Client: The target is a RidA family protein from Eubacteriales: MAIRRFESNGRYSKVVEHNGILYISGQVCKDPSGDIKAQTAQTLERIEEALLKYGSDKEHMLSATVYIKDMALFKEMNSVYDAWVVKDNEPARACVEAKLASPSILVEISCIAAVK

The starting antibody Fv, numbered sequentially along each chain, is: VH: DVQLQESGPSLVKPSQTLSLTCSVTGDSIAHKRWSWIRKFPGNRLEYMGYVLGNVFAFYNPSLKSRISITRDTSKNQYYLDLNSVTTEDTATYYCANLRLSYWGQGTLVTVSA VL: DIVLTQSPATLSVTPGNSVSLSCRASQSVDEDLHWYQQKSHESPRLLIKFASQRASGIPSRFSGSGSGTDFTLSINSVETEDFGMYFCQQSESVNKTFGGGTKLEIK

Predicted complex (target, then binder):
């Protein structure tokens, strides 16, 4: 019923919860010096930490939107994503090319999940 | 009840490769990240890195290119290789999950001529 | 390269009394700080995750607090099985780091 907002910074909340659904803001890596595999691994770790902190997990993801700087990176990004996602509990997914907030950021992922 | 068990040699000569195995029971190693940590004499803990599948690994920069962490899902095992060891690599080595909530018992590896 | 400084290095306490252990980070780690206990000849045991959440099976006499750079582990009414080493660990960085530890010993 009530909307709950977590880790707000004046521009956005990192996580919003409403009616048992988590909306996780787009996550990027903290260290953008790495290649697409390193950035994807870190981004997924940050998504998973947010899920666990607010009562969910990657088996309860409903939707993932992947923003990738260049589709040439698609295969390598997926190699990390596929190793991470739980078979038979994959979220609905879109992967689209986008110009991200910084040229060194190669991937950004936002996620919607059900609270357990 | 996830259990992790380290195995490998307890004595390694300088300049050789230290190779350890972590056997995991009670959970599949697939889709999860698995870590190595070491504890030096004097109680200093150092995170060494993790592996995700055989497609990605993070390594502590202090270990640079000396470290390799790999896995074999069919055996439900993952591995540590640390090249070119010196006496300063003498430590108790632990395997653990990414979030460090499940730890092996630890294995002391001494590097000595 | 986030440095965690634990104090005191050693804390002597009579069972039944309460203690507080400090961990200070060189930069903000938000709430991504965790506490571990390690007894002699045992592996580390997770006590507190995300600064204040008790891990499964941890007695309520253990509690954690703090955010940013200053963190505290509190043990109310110390029991004899509580003596050993205590470490803090941060996960804000991919390269996880540990504090130097506090030894809790019988007075």
């Amino acid at each position: 019923m009530a909307i709950r907002r977590f880790e707000s910074n004046g521009r956005y909340s990192k996580v919003v919860e409403h009616n048992g659904i988590l909306y996780i803001s787009g996550q990027v890596c903290k260290d953008p010096s790495g290649d697409i595999k390193a950035q994807t691994a870190q981004t997924l770790e940050r998504i998973e930490e947010a899920l666990l902190k607010y009562g969910s997990d990657k088996e309860h993801m409903l939707s993932a939107t992947v923003y990738i700087k260049d589709m040439a990176l698609f295969k390598e990004m997926n190699s990390v994503y596929d190793a991470w996602v739980v078979k038979d509990n994959e979220p609905a997914r879109a992967c689209v090319e986008a110009k991200l907030a910084s040229p060194s950021i190669l991937v950004e992922i936002s996620c919607i999940a059900a609270v357990k | 009840d996830v259990q992790l068990q380290e195995s490998g040699p307890s004595l390694v000569k300088p300049s050789q490769t230290l190779s350890l195995t972590c056997s995991v029971t009670g959970d599949s190693i697939a889709h999860k990240r698995w870590s190595w940590i070491r504890k030096f004499p004097g109680n200093r803990l150092e995170y060494m890195g993790y592996v995700l599948g055989n497609v990605f690994a993070f390594y502590n920069p202090s270990l640079k290119s000396r470290i390799s962490i790999t896995r074999d899902t069919s055996k439900n095992q993952y591995y540590l290789d640390l090249n070119s060891v010196t006496t300063e690599d003498t430590a108790t080595y632990y395997c653990a999950n990414l979030r460090l909530s499940y730890w092996g018992q630890g294995t002391l590896v001494t590097v000595s001529a | 390269d986030i440095v965690l400084t634990q104090s005191p290095a050693t804390l002597s306490v009579t069972p039944g009394n309460s203690v507080s252990l400090s961990c200070r980070a060189s930069q903000s780690v938000d709430e991504d700080l965790h506490w571990y206990q390690q007894k002699s000849h045992e592996s580390p045991r997770l006590l507190i995750k995300f600064a204040s959440q008790r891990a499964s099976g941890i007695p309520s006499r253990f509690s954690g607090s703090g955010s940013g750079t200053d963190f505290t582990l509190s043990i109310n009414s110390v029991e004899t099985e509580d003596f050993g080493m205590y470490f803090c660990q941060q996960s804000e960085s991919v390269n996880k780091t540990f504090g130097g530890g506090t030894k809790l010993e019988i007075k």

Consultant: All structures and binding effects discussed here are computed predictions rather than measurements.

Client: What happens with VH L52R and R99H together?

Consultant: The design comes out far behind in the prediction, with no reliable binding pose. Originally, VH L52 rests against the target's A83 and W84, while VH R99 forms salt bridges with E48 and E49 and touches target L52. Charge on a hydrophobic patch or lost salt bridges could be responsible. Both mutations are dropped.

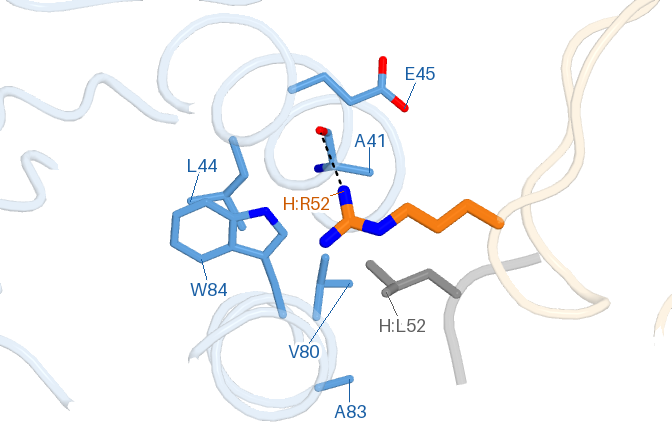
VH L52R near target A83 and W84, with the old side chain gray, the new one orange and target residues blue. These views use one predicted model apiece and draw its polar contacts as dashes; the text follows the consensus of the predictions, so the two can differ.

Client: And VL V94K, in CDR-L3?

Consultant: It is predicted to be very damaging. The valine lies against target Q42, and with lysine no convincing complex emerges. A long, charged side chain probably fits poorly here, so valine stays.

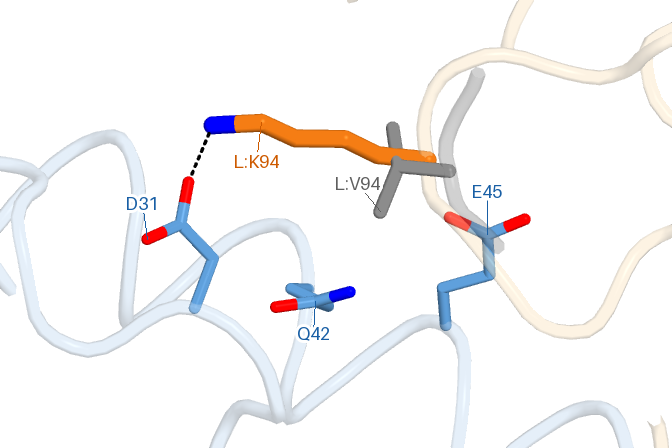
VL V94K with target Q42 and E45.

Client: What about VH H31N with F56Y?

Consultant: Predicted affinity is higher, making this the best design so far. In CDR-H1, asparagine keeps histidine's hydrogen bonds, from its backbone to target K58 and to the backbone of V85, but gives up packing on V85 and V86. In CDR-H2, tyrosine covers target K37, A38 and A41 as phenylalanine does. These contacts don't explain the gain, and neither mutation can take sole credit.

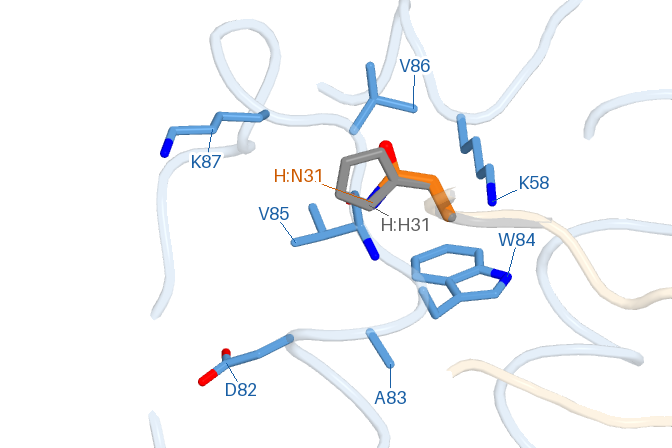
VH H31N with target K58, V85 and V86.

Client: How do VH Y50L and V55H fare on that design?

Consultant: The predicted effect is strongly negative, and the pose becomes uncertain. VH Y50 only grazes target A41, while VH V55 sits against S79. Removing the ring might unsettle CDR-H2, or histidine might crowd the target's helix. Neither is kept.

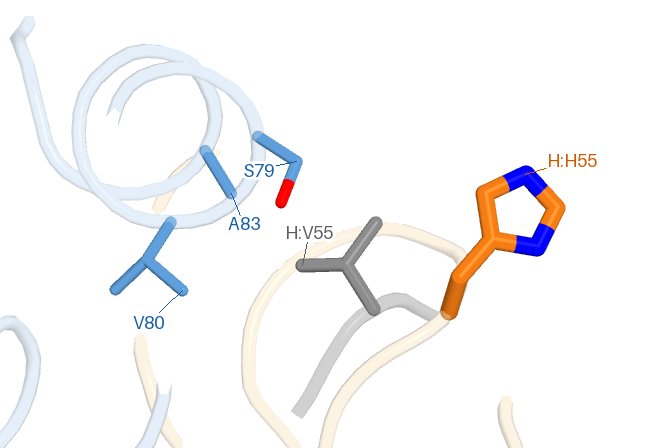
VH V55H with target S79, V80 and A83.

Client: And VH Y56N with R99S?

Consultant: This pair falls far behind in the prediction, without a dependable pose. It removes the ring covering target K37, A38 and A41, along with the arginine that pairs with E48 and E49 and touches L52. Small polar replacements plausibly leave too much surface uncovered.

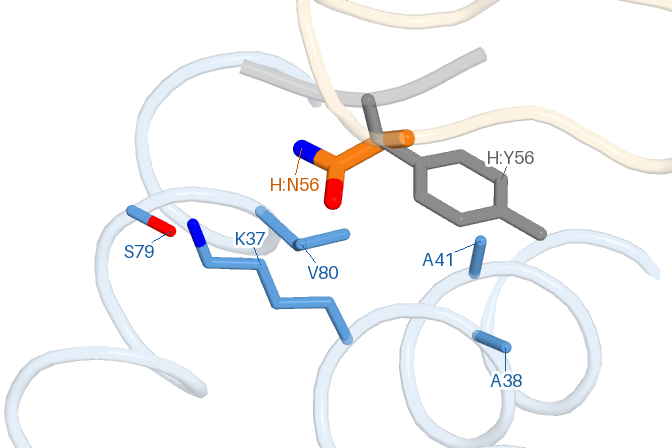
VH Y56N with target K37, A38 and A41.

Client: What does VH R33F do, in CDR-H1?

Consultant: It is predicted to be highly advantageous and joins the best design so far. Arginine hydrogen-bonds to the backbone of target A41 and lies against E45. Phenylalanine gives up that bond, keeps the E45 packing and reaches W84. Meanwhile, VH Y50 gains a hydrogen bond to E45, and VH R99 loses its salt bridge with E48. I infer that, despite the nearby acids, this spot suits a hydrophobic ring better than a positive charge.

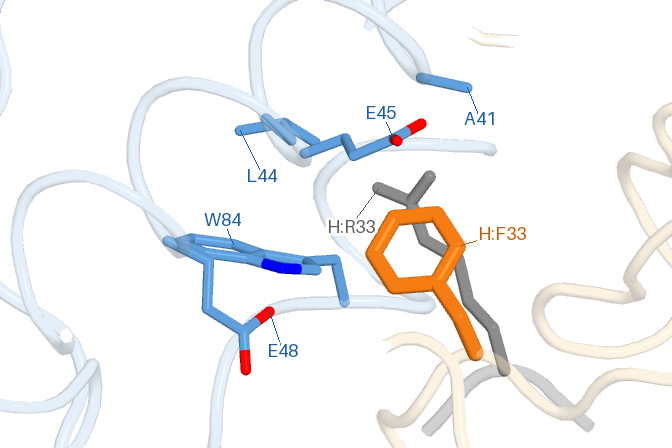
VH R33F with target A41, E45 and W84.

Client: And VH V55I?

Consultant: Predicted affinity is about the same. Valine now touches target V80, and isoleucine adds K37 and S79, but VH N31 loses its hydrogen bonds to the backbone of A83 and V85. The changes may cancel, and valine is retained.

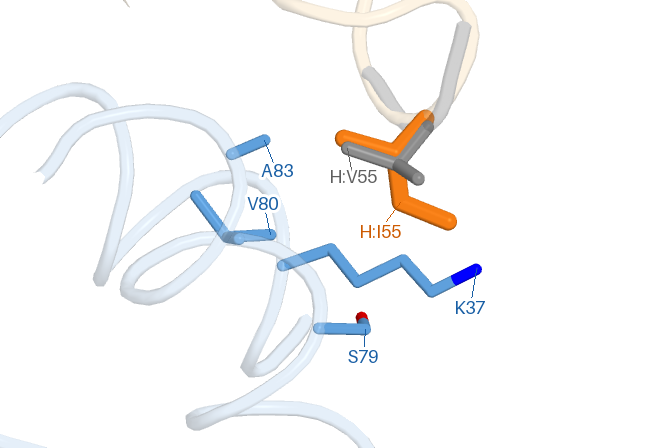
VH V55I with target K37, S79 and V80.

Client: What about VL Q53W, in CDR-L2?

Consultant: It is predicted to be tolerated, without benefit. Tryptophan lies against target K53, which glutamine hardly reaches, and VH Y50 gains packing on E45. Possibly offsetting this, VL E31 and K96 lose their salt bridges to target K53 and E45, respectively, and VL S91 loses its hydrogen bond to E49. Glutamine stays.

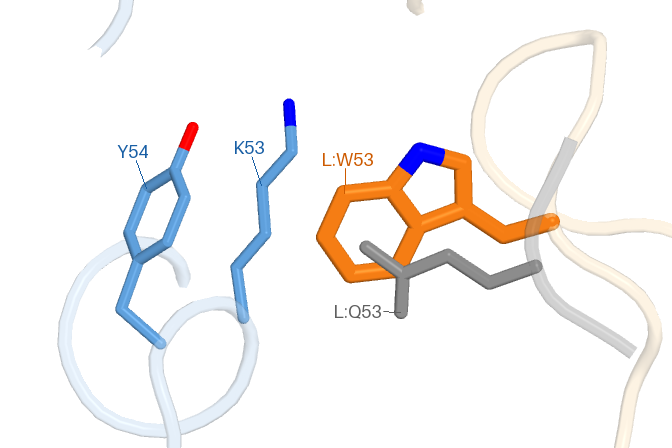
VL Q53W with target K53 and Y54.

Client: And VL V94T?

Consultant: The predicted effect is neutral, so it is not adopted. Threonine touches target Q42 just as valine does. Elsewhere, VH V55 meets S79, and VL E31 approaches the like-charged target E7. Given the lysine result, compact shape seems to matter more here than being strictly nonpolar.

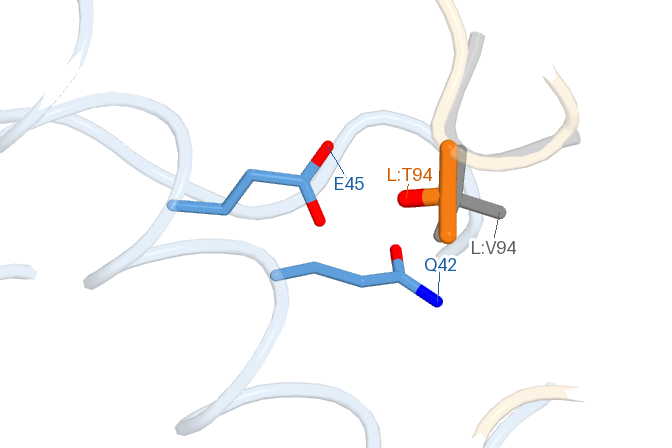
VL V94T with target Q42 and E45.

Client: How does VH L98K fare, in CDR-H3?

Consultant: Predicted affinity is much lower, so leucine remains. Lysine keeps leucine's packing on target E45 and adds a salt bridge to it. However, VL K96 loses its own bridge to E45, VL S91 its bond to E49, and VL F50 its contact with target K53. The new charge may compete for an already paired acid and disturb the VL side of the interface.

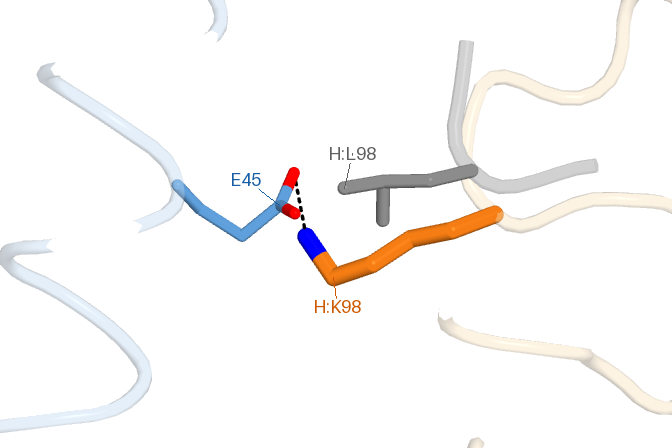
VH L98K with target E45.

Client: And VL F50Y, in CDR-L2?

Consultant: It comes out level in the prediction and is set aside. Phenylalanine lies against target E49 and K53, whereas tyrosine packs on E49 and hydrogen-bonds to it. VH Y50 gains packing on E45, while VL K96 loses its salt bridge there. This looks like an even trade.

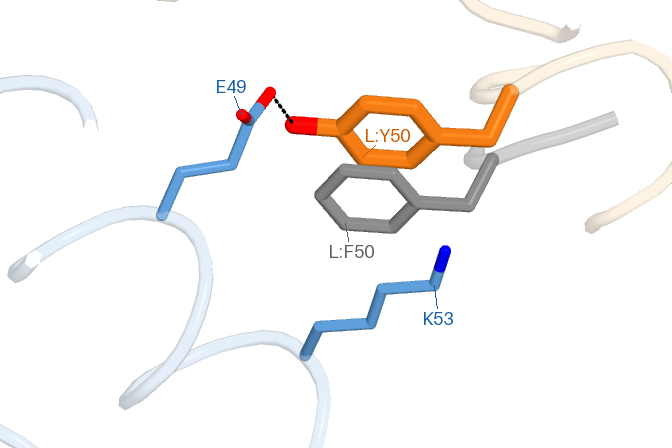
VL F50Y with target E49 and K53.

Client: What about VH Y56W?

Consultant: Predicted affinity hardly moves. Tryptophan covers the same target K37, A38 and A41, with VH Y50 gaining packing on E45. The larger ring apparently finds little more to cover, so tyrosine stays.

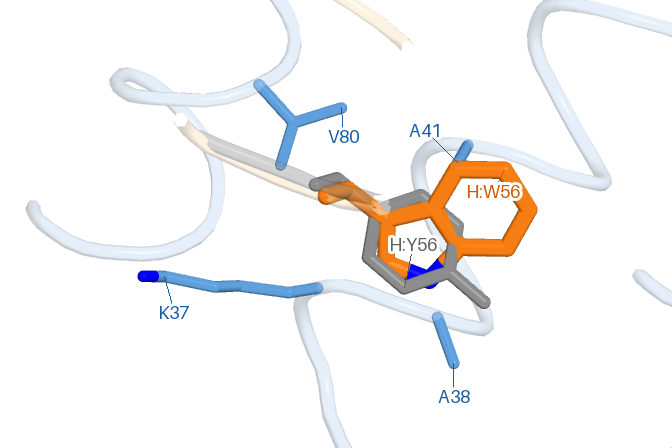
VH Y56W with target K37, A38 and A41.

Client: And VH N31Y?

Consultant: It is predicted to be tolerated, with no gain, and is not kept. Tyrosine preserves the backbone bond to target K58 and extends packing from V85 to V86, but loses the hydrogen bonds to the A83 and V85 backbone. Packing may be compensating for polar contacts.

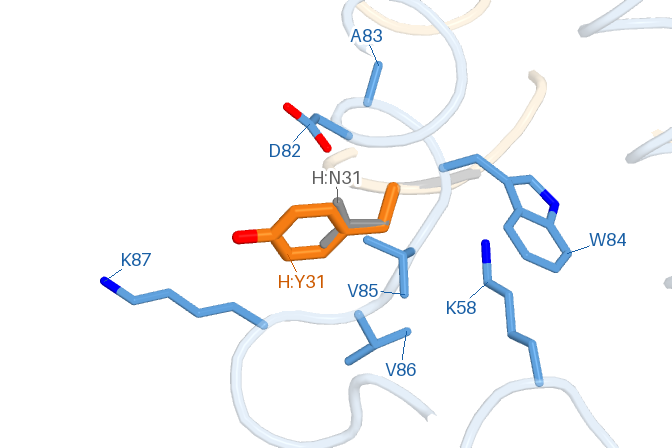
VH N31Y with target K58, A83, V85 and V86.

Client: What about VH N31K with Y56F?

Consultant: The predicted effect is neutral, and neither is carried forward. Lysine keeps the backbone bond to target K58, hydrogen-bonds to the backbone of D82 and V85, and lies along A83 and W84. Phenylalanine covers the same patch as tyrosine. The K58 bond survives each substitution at VH 31, presumably because it needs only the binder's main chain.

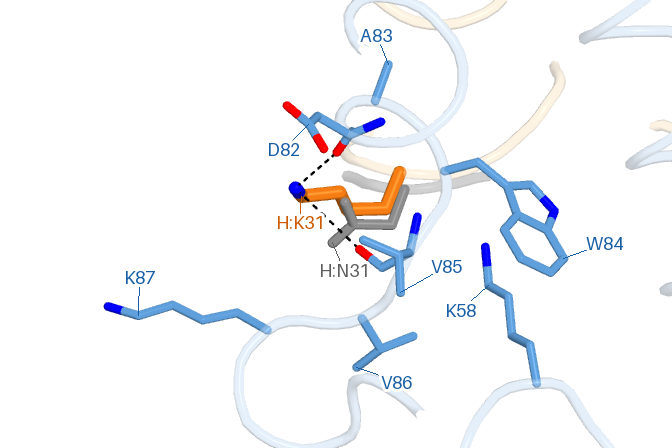
VH N31K with target K58, D82, A83, W84 and V85.

Client: And VH Y56I?

Consultant: It comes out behind in the prediction, so tyrosine remains. Isoleucine still touches target K37, A38 and A41 and adds V80. VH V55 gains contacts with K37 and S79, though VL E31 nears the like-charged E7. The contacts alone don't settle it, but a flat ring may fit over these alanines better than a branched chain.

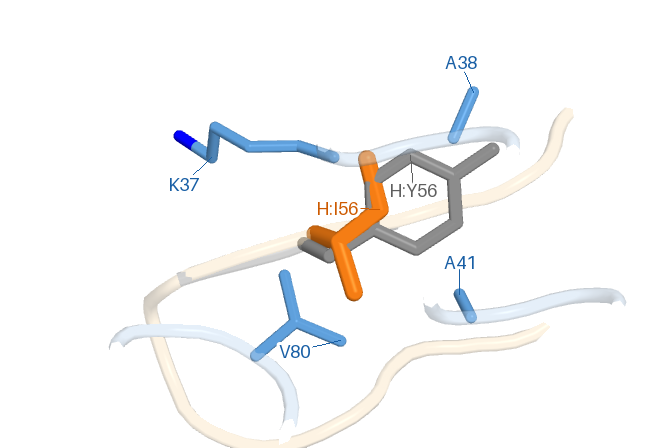
VH Y56I with target K37, A38, A41 and V80.

Client: What does VH R99L do?

Consultant: The predicted effect is positive, giving a new best design so far. By this stage, arginine rests on target E49 and L52 without a salt bridge, and leucine keeps just the L52 contact. VH N31, F33 and Y50 gain packing on W84, L44 and E45, respectively, although VH L98 leaves E45, VL S91 leaves E49 and VL E92 leaves K30. A hydrophobic partner for target L52 probably serves better than an unpaired charge.

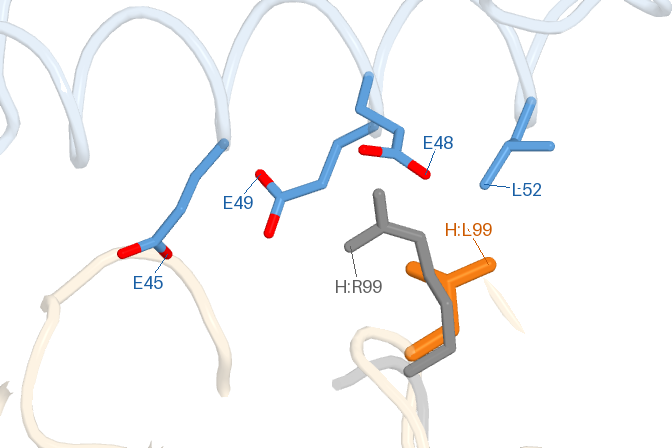
VH R99L with target E48, E49 and L52.

Client: And VL E31Y with F50K?

Consultant: Together they are predicted to be severely damaging, and both are discarded. In CDR-L1, glutamate forms a salt bridge with target K53, albeit close to E7, while tyrosine makes no lasting contact. Lysine at VL 50 still touches target K53 but loses E49 and brings positive charge near K14 and K53. Lost attraction and added repulsion could both contribute.

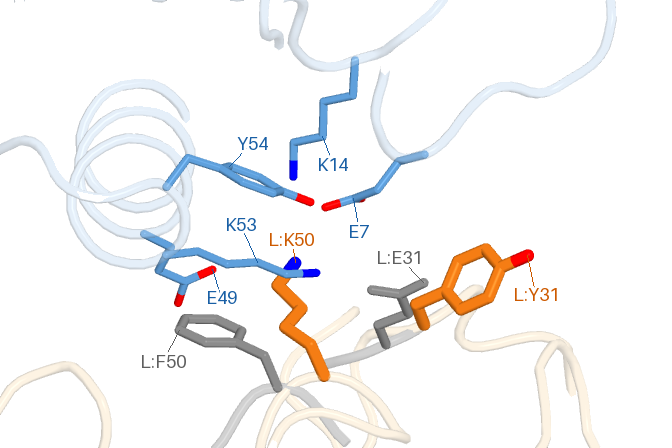
VL F50K and E31Y with target E7, K14, E49 and K53.

Client: Which design is best overall?

Consultant: The one with VH H31N, R33F, F56Y and R99L comes out far ahead of the start in the prediction, with a confidently modelled interface: VH: DVQLQESGPSLVKPSQTLSLTCSVTGDSIANKFWSWIRKFPGNRLEYMGYVLGNVYAFYNPSLKSRISITRDTSKNQYYLDLNSVTTEDTATYYCANLLLSYWGQGTLVTVSA VL: DIVLTQSPATLSVTPGNSVSLSCRASQSVDEDLHWYQQKSHESPRLLIKFASQRASGIPSRFSGSGSGTDFTLSINSVETEDFGMYFCQQSESVNKTFGGGTKLEIK

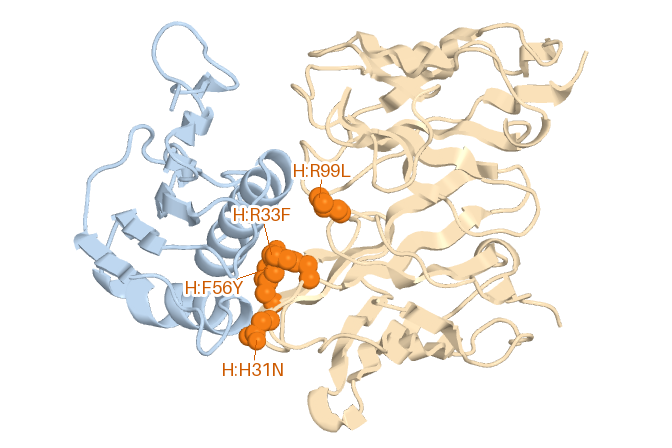
The final complex, with the target pale blue, the binder pale orange and side chains that differ from the start as orange spheres.

Client: What does this target want from a binder?

Consultant: The predictions favor hydrophobic packing along its helices: phenylalanine at VH 33 against target L44, E45 and W84, an aromatic ring at VH 56 over K37, A38 and A41, and leucine at VH 99 against target L52. The best design also keeps leucines at VH 52 and 98, a branched side chain at VH 55, a compact one at VL 94 and a ring at VL 50. VH 31 accepts varied side chains.

Polar support comes from VH Y50 and VL K96 at target E45, and from VL E31 at target K53. The predictions argue against lysine at VH 98 or VL 94 and against losing the VH 56 ring. Less certainly, since these mutations come in pairs, they disfavor positive charge at VH 52 or VL 50. An acidic neighbor on the target is not reason enough to add a positive charge.